Mutating an antibody against a KfrA DNA-binding domain

The target is a KfrA N-terminal DNA-binding domain-containing protein from Aeromonadales.

Target sequence: MSNQDIINAIHGLMREGKSITTASVKARLNGPVNMAQLLQLVSRYKQSPDSLPAADNPAPAAPETAGQQPELAARVAELEARVARLEQWLEQKR

Starting antibody Fv, with heavy and light chains each numbered sequentially: VH: EVQLVQSGAEVKKPGESLKISCKGSGYISPKDAIGWVRQMPGKGLEWMGFIRPYYGTINYAPSFQGQVTISADKSISTAYLQWSSLKASDTAMYYCARAKLGIDSRRIESWGQGTLVTVSS VL: DIQMTQSPSSLSASVGDRVTITCRASQSVDDDLAWYQQKPGKAPKLLIYAASTLQSGVPSRFSGSGSGTDFTLTISSLQPEDFATYYCQQLYDPPYTFGQGTKVEIK

Structure prediction before any mutation:
Amino acid sequence: MSNQDIINAIHGLMREGKSITTASVKARLNGPVNMAQLLQLVSRYKQSPDSLPAADNPAPAAPETAGQQPELAARVAELEARVARLEQWLEQKR
Amino acid sequence: EVQLVQSGAEVKKPGESLKISCKGSGYISPKDAIGWVRQMPGKGLEWMGFIRPYYGTINYAPSFQGQVTISADKSISTAYLQWSSLKASDTAMYYCARAKLGIDSRRIESWGQGTLVTVSS
Amino acid sequence: DIQMTQSPSSLSASVGDRVTITCRASQSVDDDLAWYQQKPGKAPKLLIYAASTLQSGVPSRFSGSGSGTDFTLTISSLQPEDFATYYCQQLYDPPYTFGQGTKVEIK
């Protein structure tokens, strides 16, 4: 289980508007979970939210609940995730 | 101190369309969500759904799915709530709300002043 | 969906009284619970977030407690400006449902 797997799970919860807890993050991870690592990372990013790295996986396709074309919404979400990563990196330089 | 300014009150007939707006007066970050809340006359608050303008993702409460459209224009920091065909039962006060949905805390940061929509048959 | 049930639906109280309003969730919402005050014709005003954290500018007579499914808003000494309707809201999992409200009236 990598740190990036946990970071990607946190971003998934943020995208969905769900609460970010060790339990909710664990529920989105596959395979064996290192609980000490999970607790440490969740605690770290709760204490320093601006230090959360960008996700490195593509956003899943948006469901047909969007008000616009689903294909376009998925493309927008992907582009916004890439921009968020760059903006976060620039803010870390402060 | 983000302020949300909503469009003015509307008086409509059943079957007409309507799009109301909620303009932010400051920065909209990736952690922000703009939610919509309905309050029917003399009734409580009902969560309708939200948009995350940075990501373009939308979530509807089940009873509002397919009944309204939530959207945003990031270039002017504005969220929208839209009906294609109004019903008399859509008569209500509609609030927009800026939520902070991050890792550290979750709260509604600010509310719009409300838009009264009256649909008379 | 997570159902939020407030109790009581209304109450009458005198200035200076201690007022307690409860909110029960149909499943755990951890501490992702907020309390609002609303006066007629106005947007709701945030009082408490994260179950017990007082919002800036809110008088200290307001306090929140609880976690999981059972939450309480307490007004330690009711003031004339506190006559309003109060709502809880969970922010744990969308849709972010509200309680049905509690109207606090004079006498």

Every structure and binding outcome here is computed, and none comes from an experiment.

True or false: mutating heavy Tyr54 to Gly would boost predicted affinity for the target.

Result: True, predicted affinity goes up. In CDR-H2, Tyr54 only grazes target Ala84, and glycine makes no lasting contact. The antibody shifts its pose, perhaps helped by a more flexible loop, but the contacts don't explain the gain. This mutant becomes the template, the best design so far and the base for further mutations.

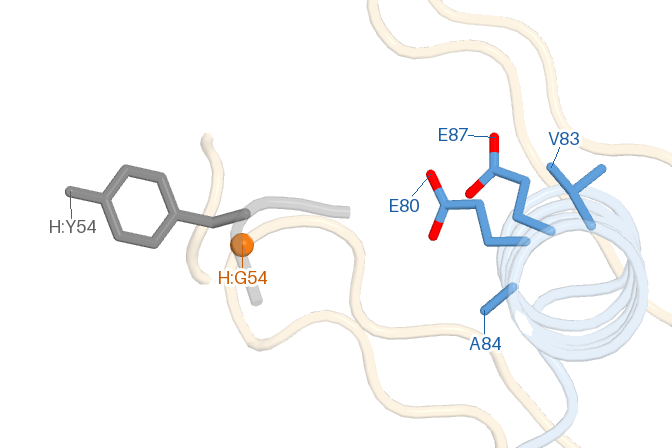
Heavy Tyr54 to Gly near target Val83 and Ala84, with the old side chain gray, the new orange and target residues blue. Each close-up shows one of several predicted models, with close polar atoms joined by dashes; the text follows the consensus of the predictions, so the two can differ.

Is light Tyr96 to Lys an upgrade?

Result: No, it is a large predicted downgrade. Tyr96, in CDR-L3, hydrogen-bonds to the backbone of target Gly17, while the mutant has no reliable docking position. Lysine can donate hydrogen bonds too, but a flexible, charged chain may be a poor substitute for a rigid ring here. The template stays.

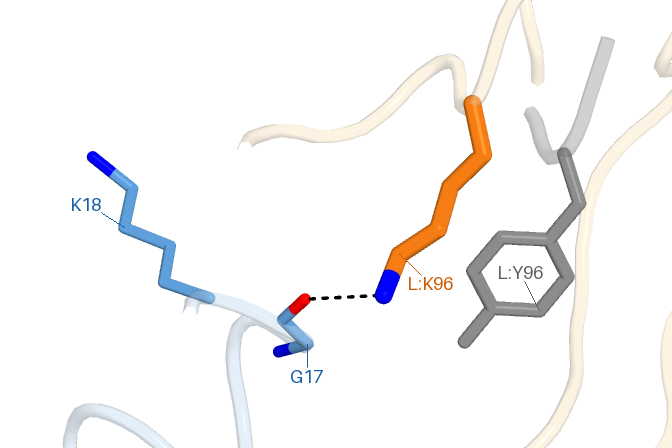
Light Tyr96 to Lys beside target Gly17 and Lys18.

Does combining heavy Lys31 to Leu, Asp32 to Pro and Arg52 to Lys weaken binding?

Result: Yes, predicted binding falls sharply. Lys52 keeps arginine's hydrogen bond to the backbone of target Met14. In CDR-H1, Leu31 loses a faint contact with target Asp50, and position 32 has no stable contact either way. The pose moves, possibly because proline reshapes that loop, though no mutation can be singled out. The template is unchanged.

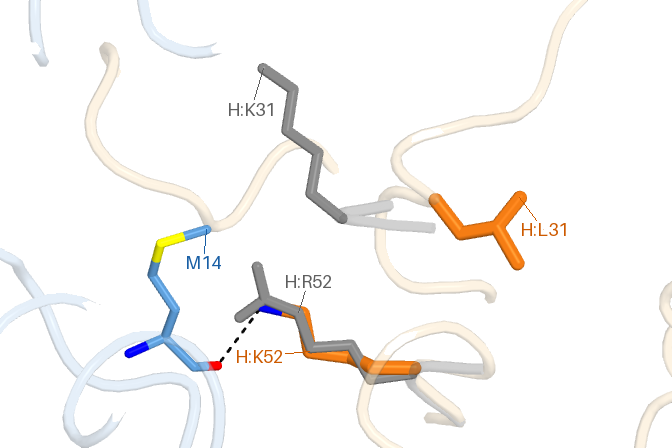
Heavy Arg52 to Lys and Lys31 to Leu with target Met14, the old antibody overlaid on the new pose.

Is it bad news for binding to mutate heavy Tyr55 to Trp, light Asp30 to Ser and light Pro94 to Gly?

Result: Yes, very bad news in the prediction. In the template, Tyr55 rests against target Met14 and Arg15, Pro94 against Gly17 and Lys18, and Asp30 brushes Thr21. The mutant finds no convincing fit and is dropped. Glycine removes both proline's contact surface and its stiffness, which could matter, as could tryptophan's bulk.

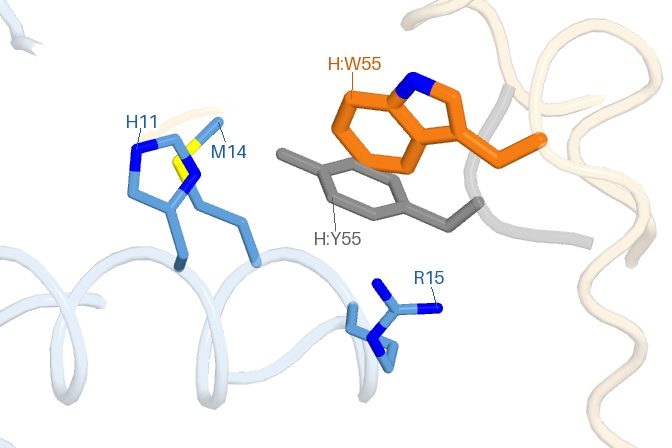
Heavy Tyr55 to Trp near target His11, Met14 and Arg15, overlaid on the template's pose.

True or false: heavy Arg52 to Phe, Tyr55 to Trp and Ile103 to Tyr would together raise predicted affinity.

Result: False; predicted affinity goes down, and the template stands. Phe52 touches target Gly17 but cannot make arginine's hydrogen bond to Met14, while Trp55 keeps tyrosine's partners. Ile103, in CDR-H3, nestles among target Ile10, Ile20, Tyr45, Lys46 and Leu52. Tyr103 keeps Tyr45 and Lys46 and reaches Pro49, but loses the aliphatic residues, suggesting that the ring fits this hydrophobic hollow poorly. As the pose shifts, heavy Thr57 and Asp104 also release target Arg15 and Pro49, respectively.

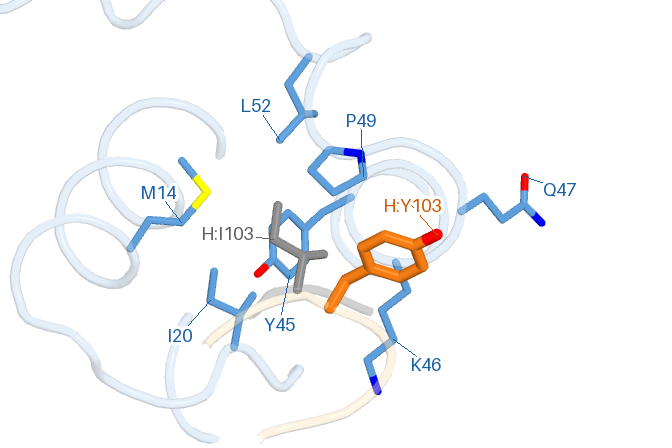
Heavy Ile103 to Tyr among target Met14, Ile20, Tyr45, Lys46, Pro49 and Leu52.

Is the combination of heavy Lys31 to Tyr, heavy Asp104 to Glu and light Asp93 to Trp an upgrade?

Result: No, the prediction is a steep downgrade. The template's Asp104 lies against target Pro49 and Asp93 against Lys18, with Lys31 just reaching Asp50. The mutant cannot be placed with confidence and is set aside. Losing a negative charge beside Lys18 is one possible cause among the three changes.

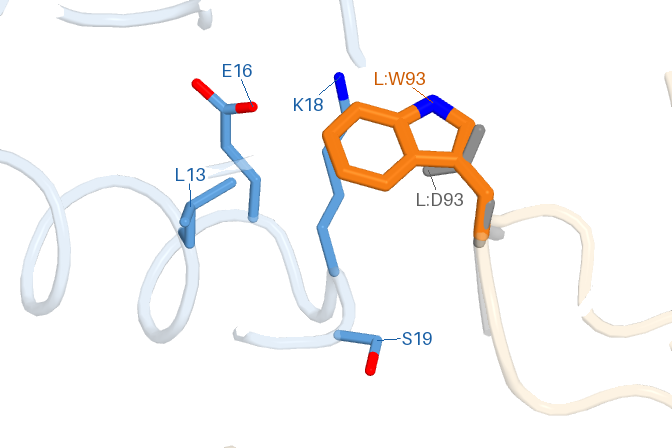
Light Asp93 to Trp near target Glu16, Lys18 and Ser19, overlaid on the template's pose.

Does pairing heavy Gly102 to Arg with light Tyr92 to Lys weaken binding?

Result: Yes, predicted binding is far weaker. Gly102 skims target Ile20, while Tyr92 lies against Ser19 and shares a backbone-to-backbone hydrogen bond with it. Lysine could in principle keep that bond, yet no dependable pose emerges. Arginine may crowd the interface, or the added positive charges may be unwelcome near target Lys18. The template stays.

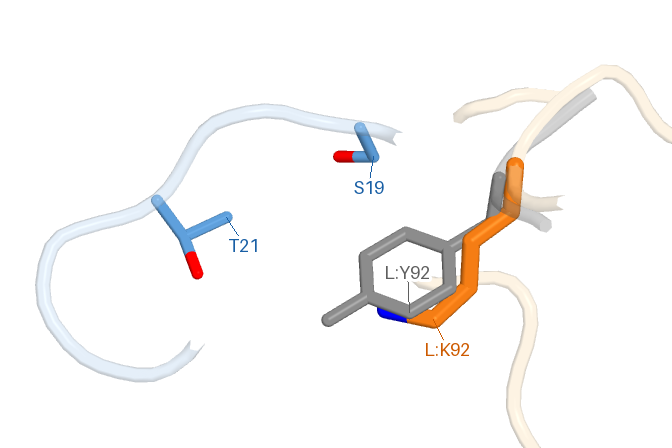
Light Tyr92 to Lys beside target Ser19 and Thr21.

May I ask whether light Asp93 to His is bad news for binding?

Result: Yes, it is predicted to be bad news, so aspartate stays. Both side chains touch target Lys18, though the pose changes. Histidine lacks the negative charge, so the likely loss is electrostatic attraction to that lysine.

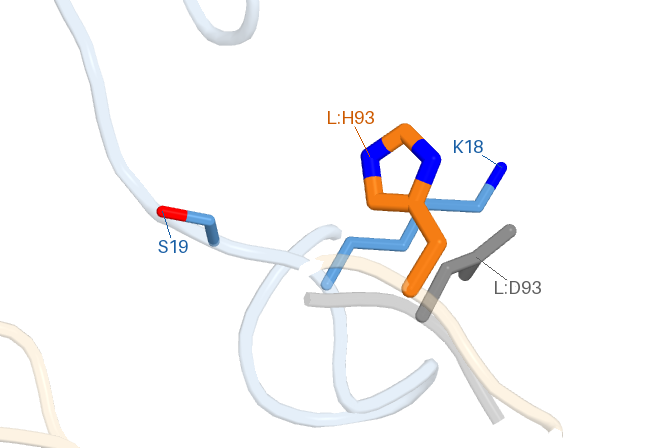
Light Asp93 to His beside target Lys18 and Ser19.

True or false: heavy Arg52 to Lys, Thr57 to Ser and Lys100 to Phe would together boost predicted affinity.

Result: True, predicted affinity rises. Lys52 preserves the hydrogen bond to the backbone of target Met14, and Ser57 preserves the one to the backbone of Arg15, still resting against that residue. Position 100 makes no lasting target contact before or after. The pose adjusts and heavy Tyr55 gains contact with target His11. The credit belongs to the set, although Lys52's presence here suggests that the CDR-H1 mutations drove its earlier loss. All three enter the template.

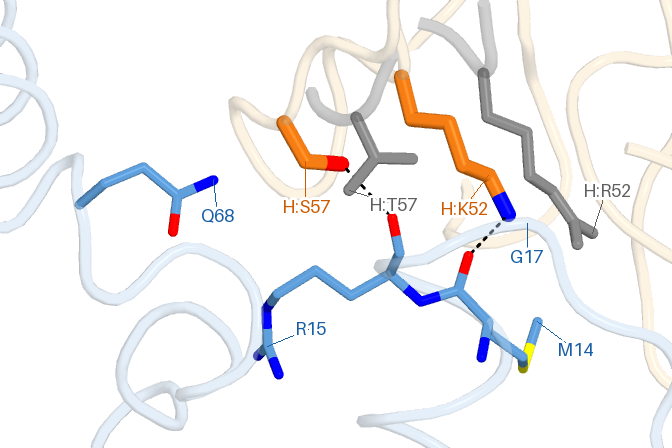
Heavy Arg52 to Lys and Thr57 to Ser near target Met14, Arg15 and Gly17.

Is heavy Pro30 to Phe, with heavy Ser57 to Trp and light Tyr92 to His, an upgrade?

Result: No, it is a major predicted downgrade. In the template, Pro30 grazes target Met14, Ser57 bonds to the Arg15 backbone, and Tyr92 pairs with Ser19. The mutant has no trustworthy pose and is discarded. Swapping serine's small hydroxyl side chain for a bulky indole is a plausible problem, but is not tested alone.

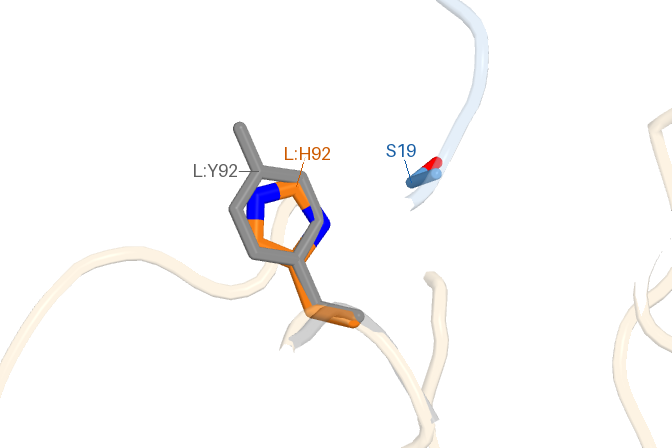
Light Tyr92 to His beside target Ser19, overlaid on the template's pose.

Does light Asp93 to Lys weaken binding?

Result: Yes, drastically, according to the prediction. Aspartate sits against target Lys18, and with lysine in its place the antibody no longer docks convincingly. Charge repulsion would fit the pattern: mostly neutral histidine hurts, and positive lysine hurts more. The template keeps Asp93.

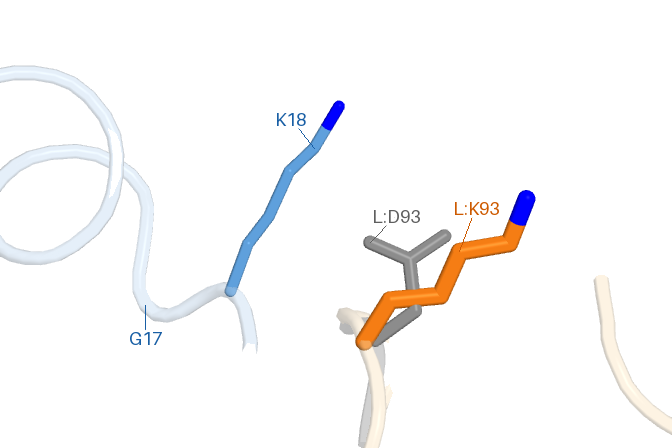
Light Asp93 to Lys near target Gly17 and Lys18, overlaid on the template's pose.

Would it be bad news for binding to mutate heavy Phe50 to Leu, Ser57 to Gly and Arg106 to Gln?

Result: Yes, the predicted news is very bad. Arg106, in CDR-H3, hydrogen-bonds to the backbone of target Gly17 and Lys18 and leans on Lys18 and Ser19. Ser57 holds Arg15, and Phe50 brushes Glu16 and Gly17. The mutant has no credible pose, perhaps because glutamine has less reach and glycine has no hydroxyl. The template stands.

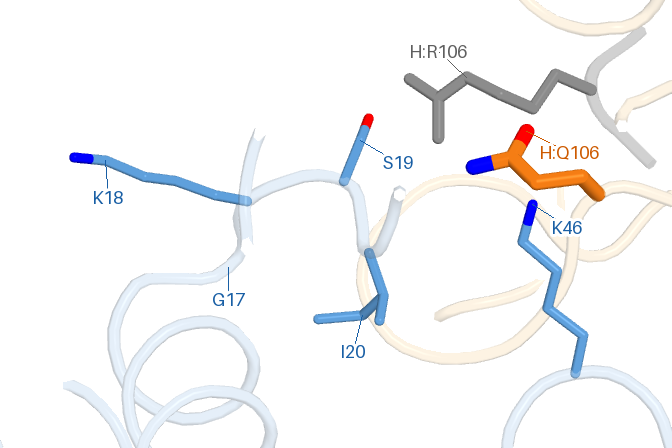
Heavy Arg106 to Gln near target Gly17, Lys18, Ser19 and Ile20.

True or false: heavy Arg106 to Tyr with light Tyr92 to Asp would improve predicted affinity.

Result: False; predicted affinity drops a long way. Tyr106 bonds to the backbone of target Lys18 and Ser19, where arginine held Gly17 and Lys18. Asp92 hydrogen-bonds to Ser19 through backbone and side chain, but gives up the ring's packing. In the shifted pose, heavy Ser29 gains a bond to target Asp50, while heavy Ile103 loses Ile10 and Tyr45 and heavy Asp104 loses Pro49. New hydrogen bonds apparently cannot repay the lost packing, and neither mutation is kept.

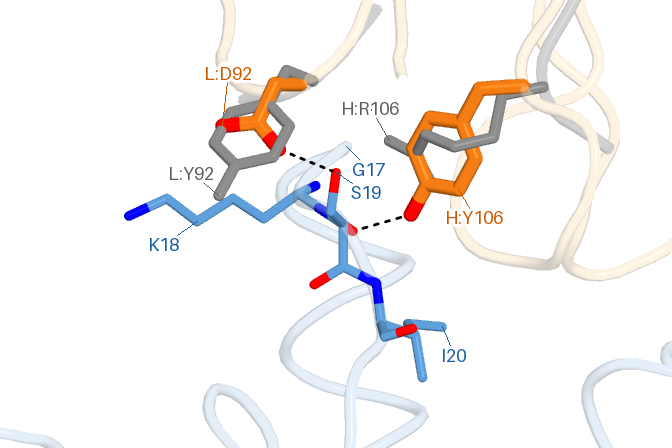
Heavy Arg106 to Tyr and light Tyr92 to Asp along target Gly17, Lys18, Ser19 and Ile20.

Is the trio of heavy Ser57 to Gly, heavy Gly102 to Val and light Pro94 to Val an upgrade?

Result: No, it is a severe predicted downgrade, with no settled pose. The mutations remove Ser57's hydroxyl beside target Arg15, add bulk where Gly102 skims Met14 and Ile20, and replace the proline lying against Gly17 and Lys18. Each position has appeared in another losing combination, so the blame cannot be divided. The template is unchanged.

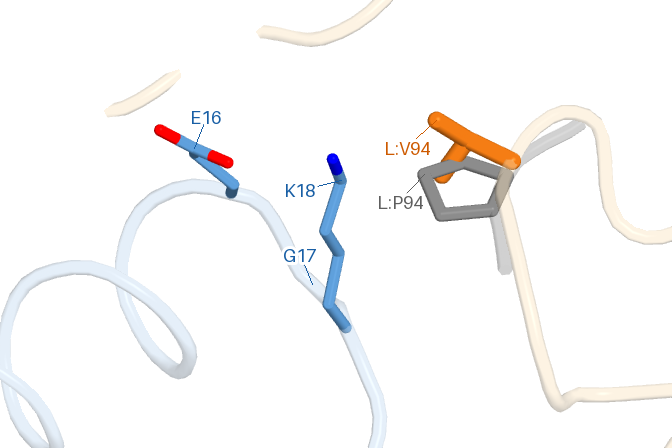
Light Pro94 to Val near target Glu16, Gly17 and Lys18, overlaid on the template's pose.

Does heavy Gly54 to Tyr with light Tyr96 to His weaken binding?

Result: No, it strengthens predicted binding, and both mutations are kept. His96, like tyrosine, touches target Gly17 and hydrogen-bonds to its backbone, suggesting that a polar ring supplies what lysine could not. The restored Tyr54 only brushes target Ala54. With the change in pose, heavy Pro30 settles against target His11 and Met14, and heavy Phe50 against Gly17. Since removing Tyr54 helped earlier, either its effect depends on context or His96 outweighs its cost.

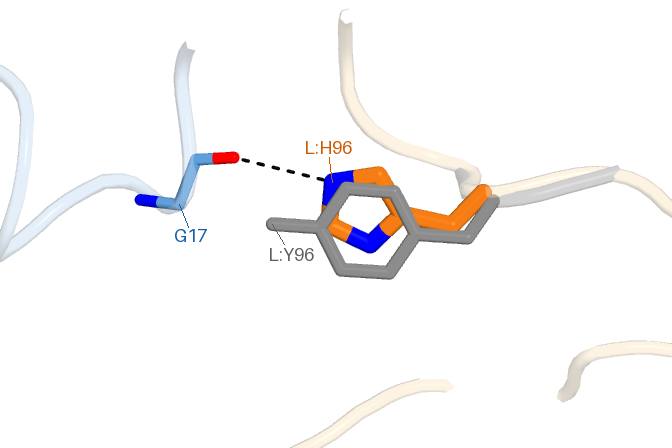
Light Tyr96 to His beside target Gly17, the old antibody overlaid on the new pose.

This last mutant is the best overall, with a confidently modelled interface and far better predicted binding than the start. Its net mutations are heavy Arg52 to Lys, Thr57 to Ser and Lys100 to Phe, and light Tyr96 to His.

Final sequence: VH: EVQLVQSGAEVKKPGESLKISCKGSGYISPKDAIGWVRQMPGKGLEWMGFIKPYYGSINYAPSFQGQVTISADKSISTAYLQWSSLKASDTAMYYCARAFLGIDSRRIESWGQGTLVTVSS VL: DIQMTQSPSSLSASVGDRVTITCRASQSVDDDLAWYQQKPGKAPKLLIYAASTLQSGVPSRFSGSGSGTDFTLTISSLQPEDFATYYCQQLYDPPHTFGQGTKVEIK

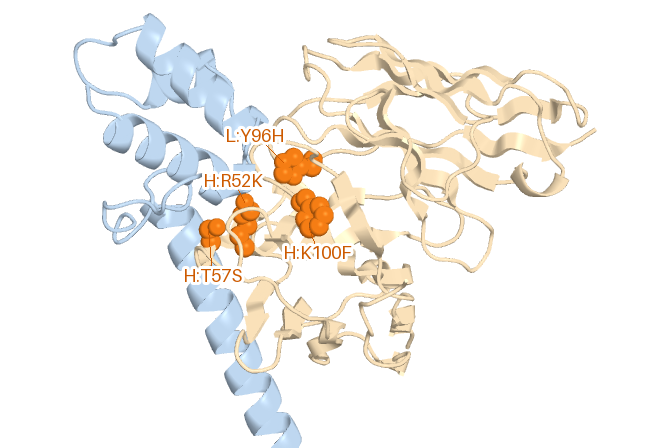
The final complex, with the target pale blue, the antibody pale orange and side chains that differ from the start as orange spheres.

The predictions favor an antibody that grips the target's exposed backbone from Met14 to Ser19, where a helix ends and a loop begins. That means a long donor such as lysine at heavy 52 for Met14, a small hydroxyl at heavy 57 for Arg15, arginine at heavy 106 for Gly17 and Lys18, and a polar ring at light 96 for Gly17. Light Asp32 and the backbone of light Tyr92 bond to Ser19.

Beside these bonds, the predictions favor close packing: branched, aliphatic heavy Ile103 among target Ile10, Met14, Ile20, Tyr45 and Leu52, heavy Pro30 and Tyr55 against His11 and Met14, and light Pro94 against Lys18. They prefer aspartate at light 93 and disfavor lysine at light 93 or 96. On the weaker evidence of combined mutations, they also argue against adding bulk at heavy 57, 102 or 103, or trading hydrophobic packing for extra hydrogen bonds.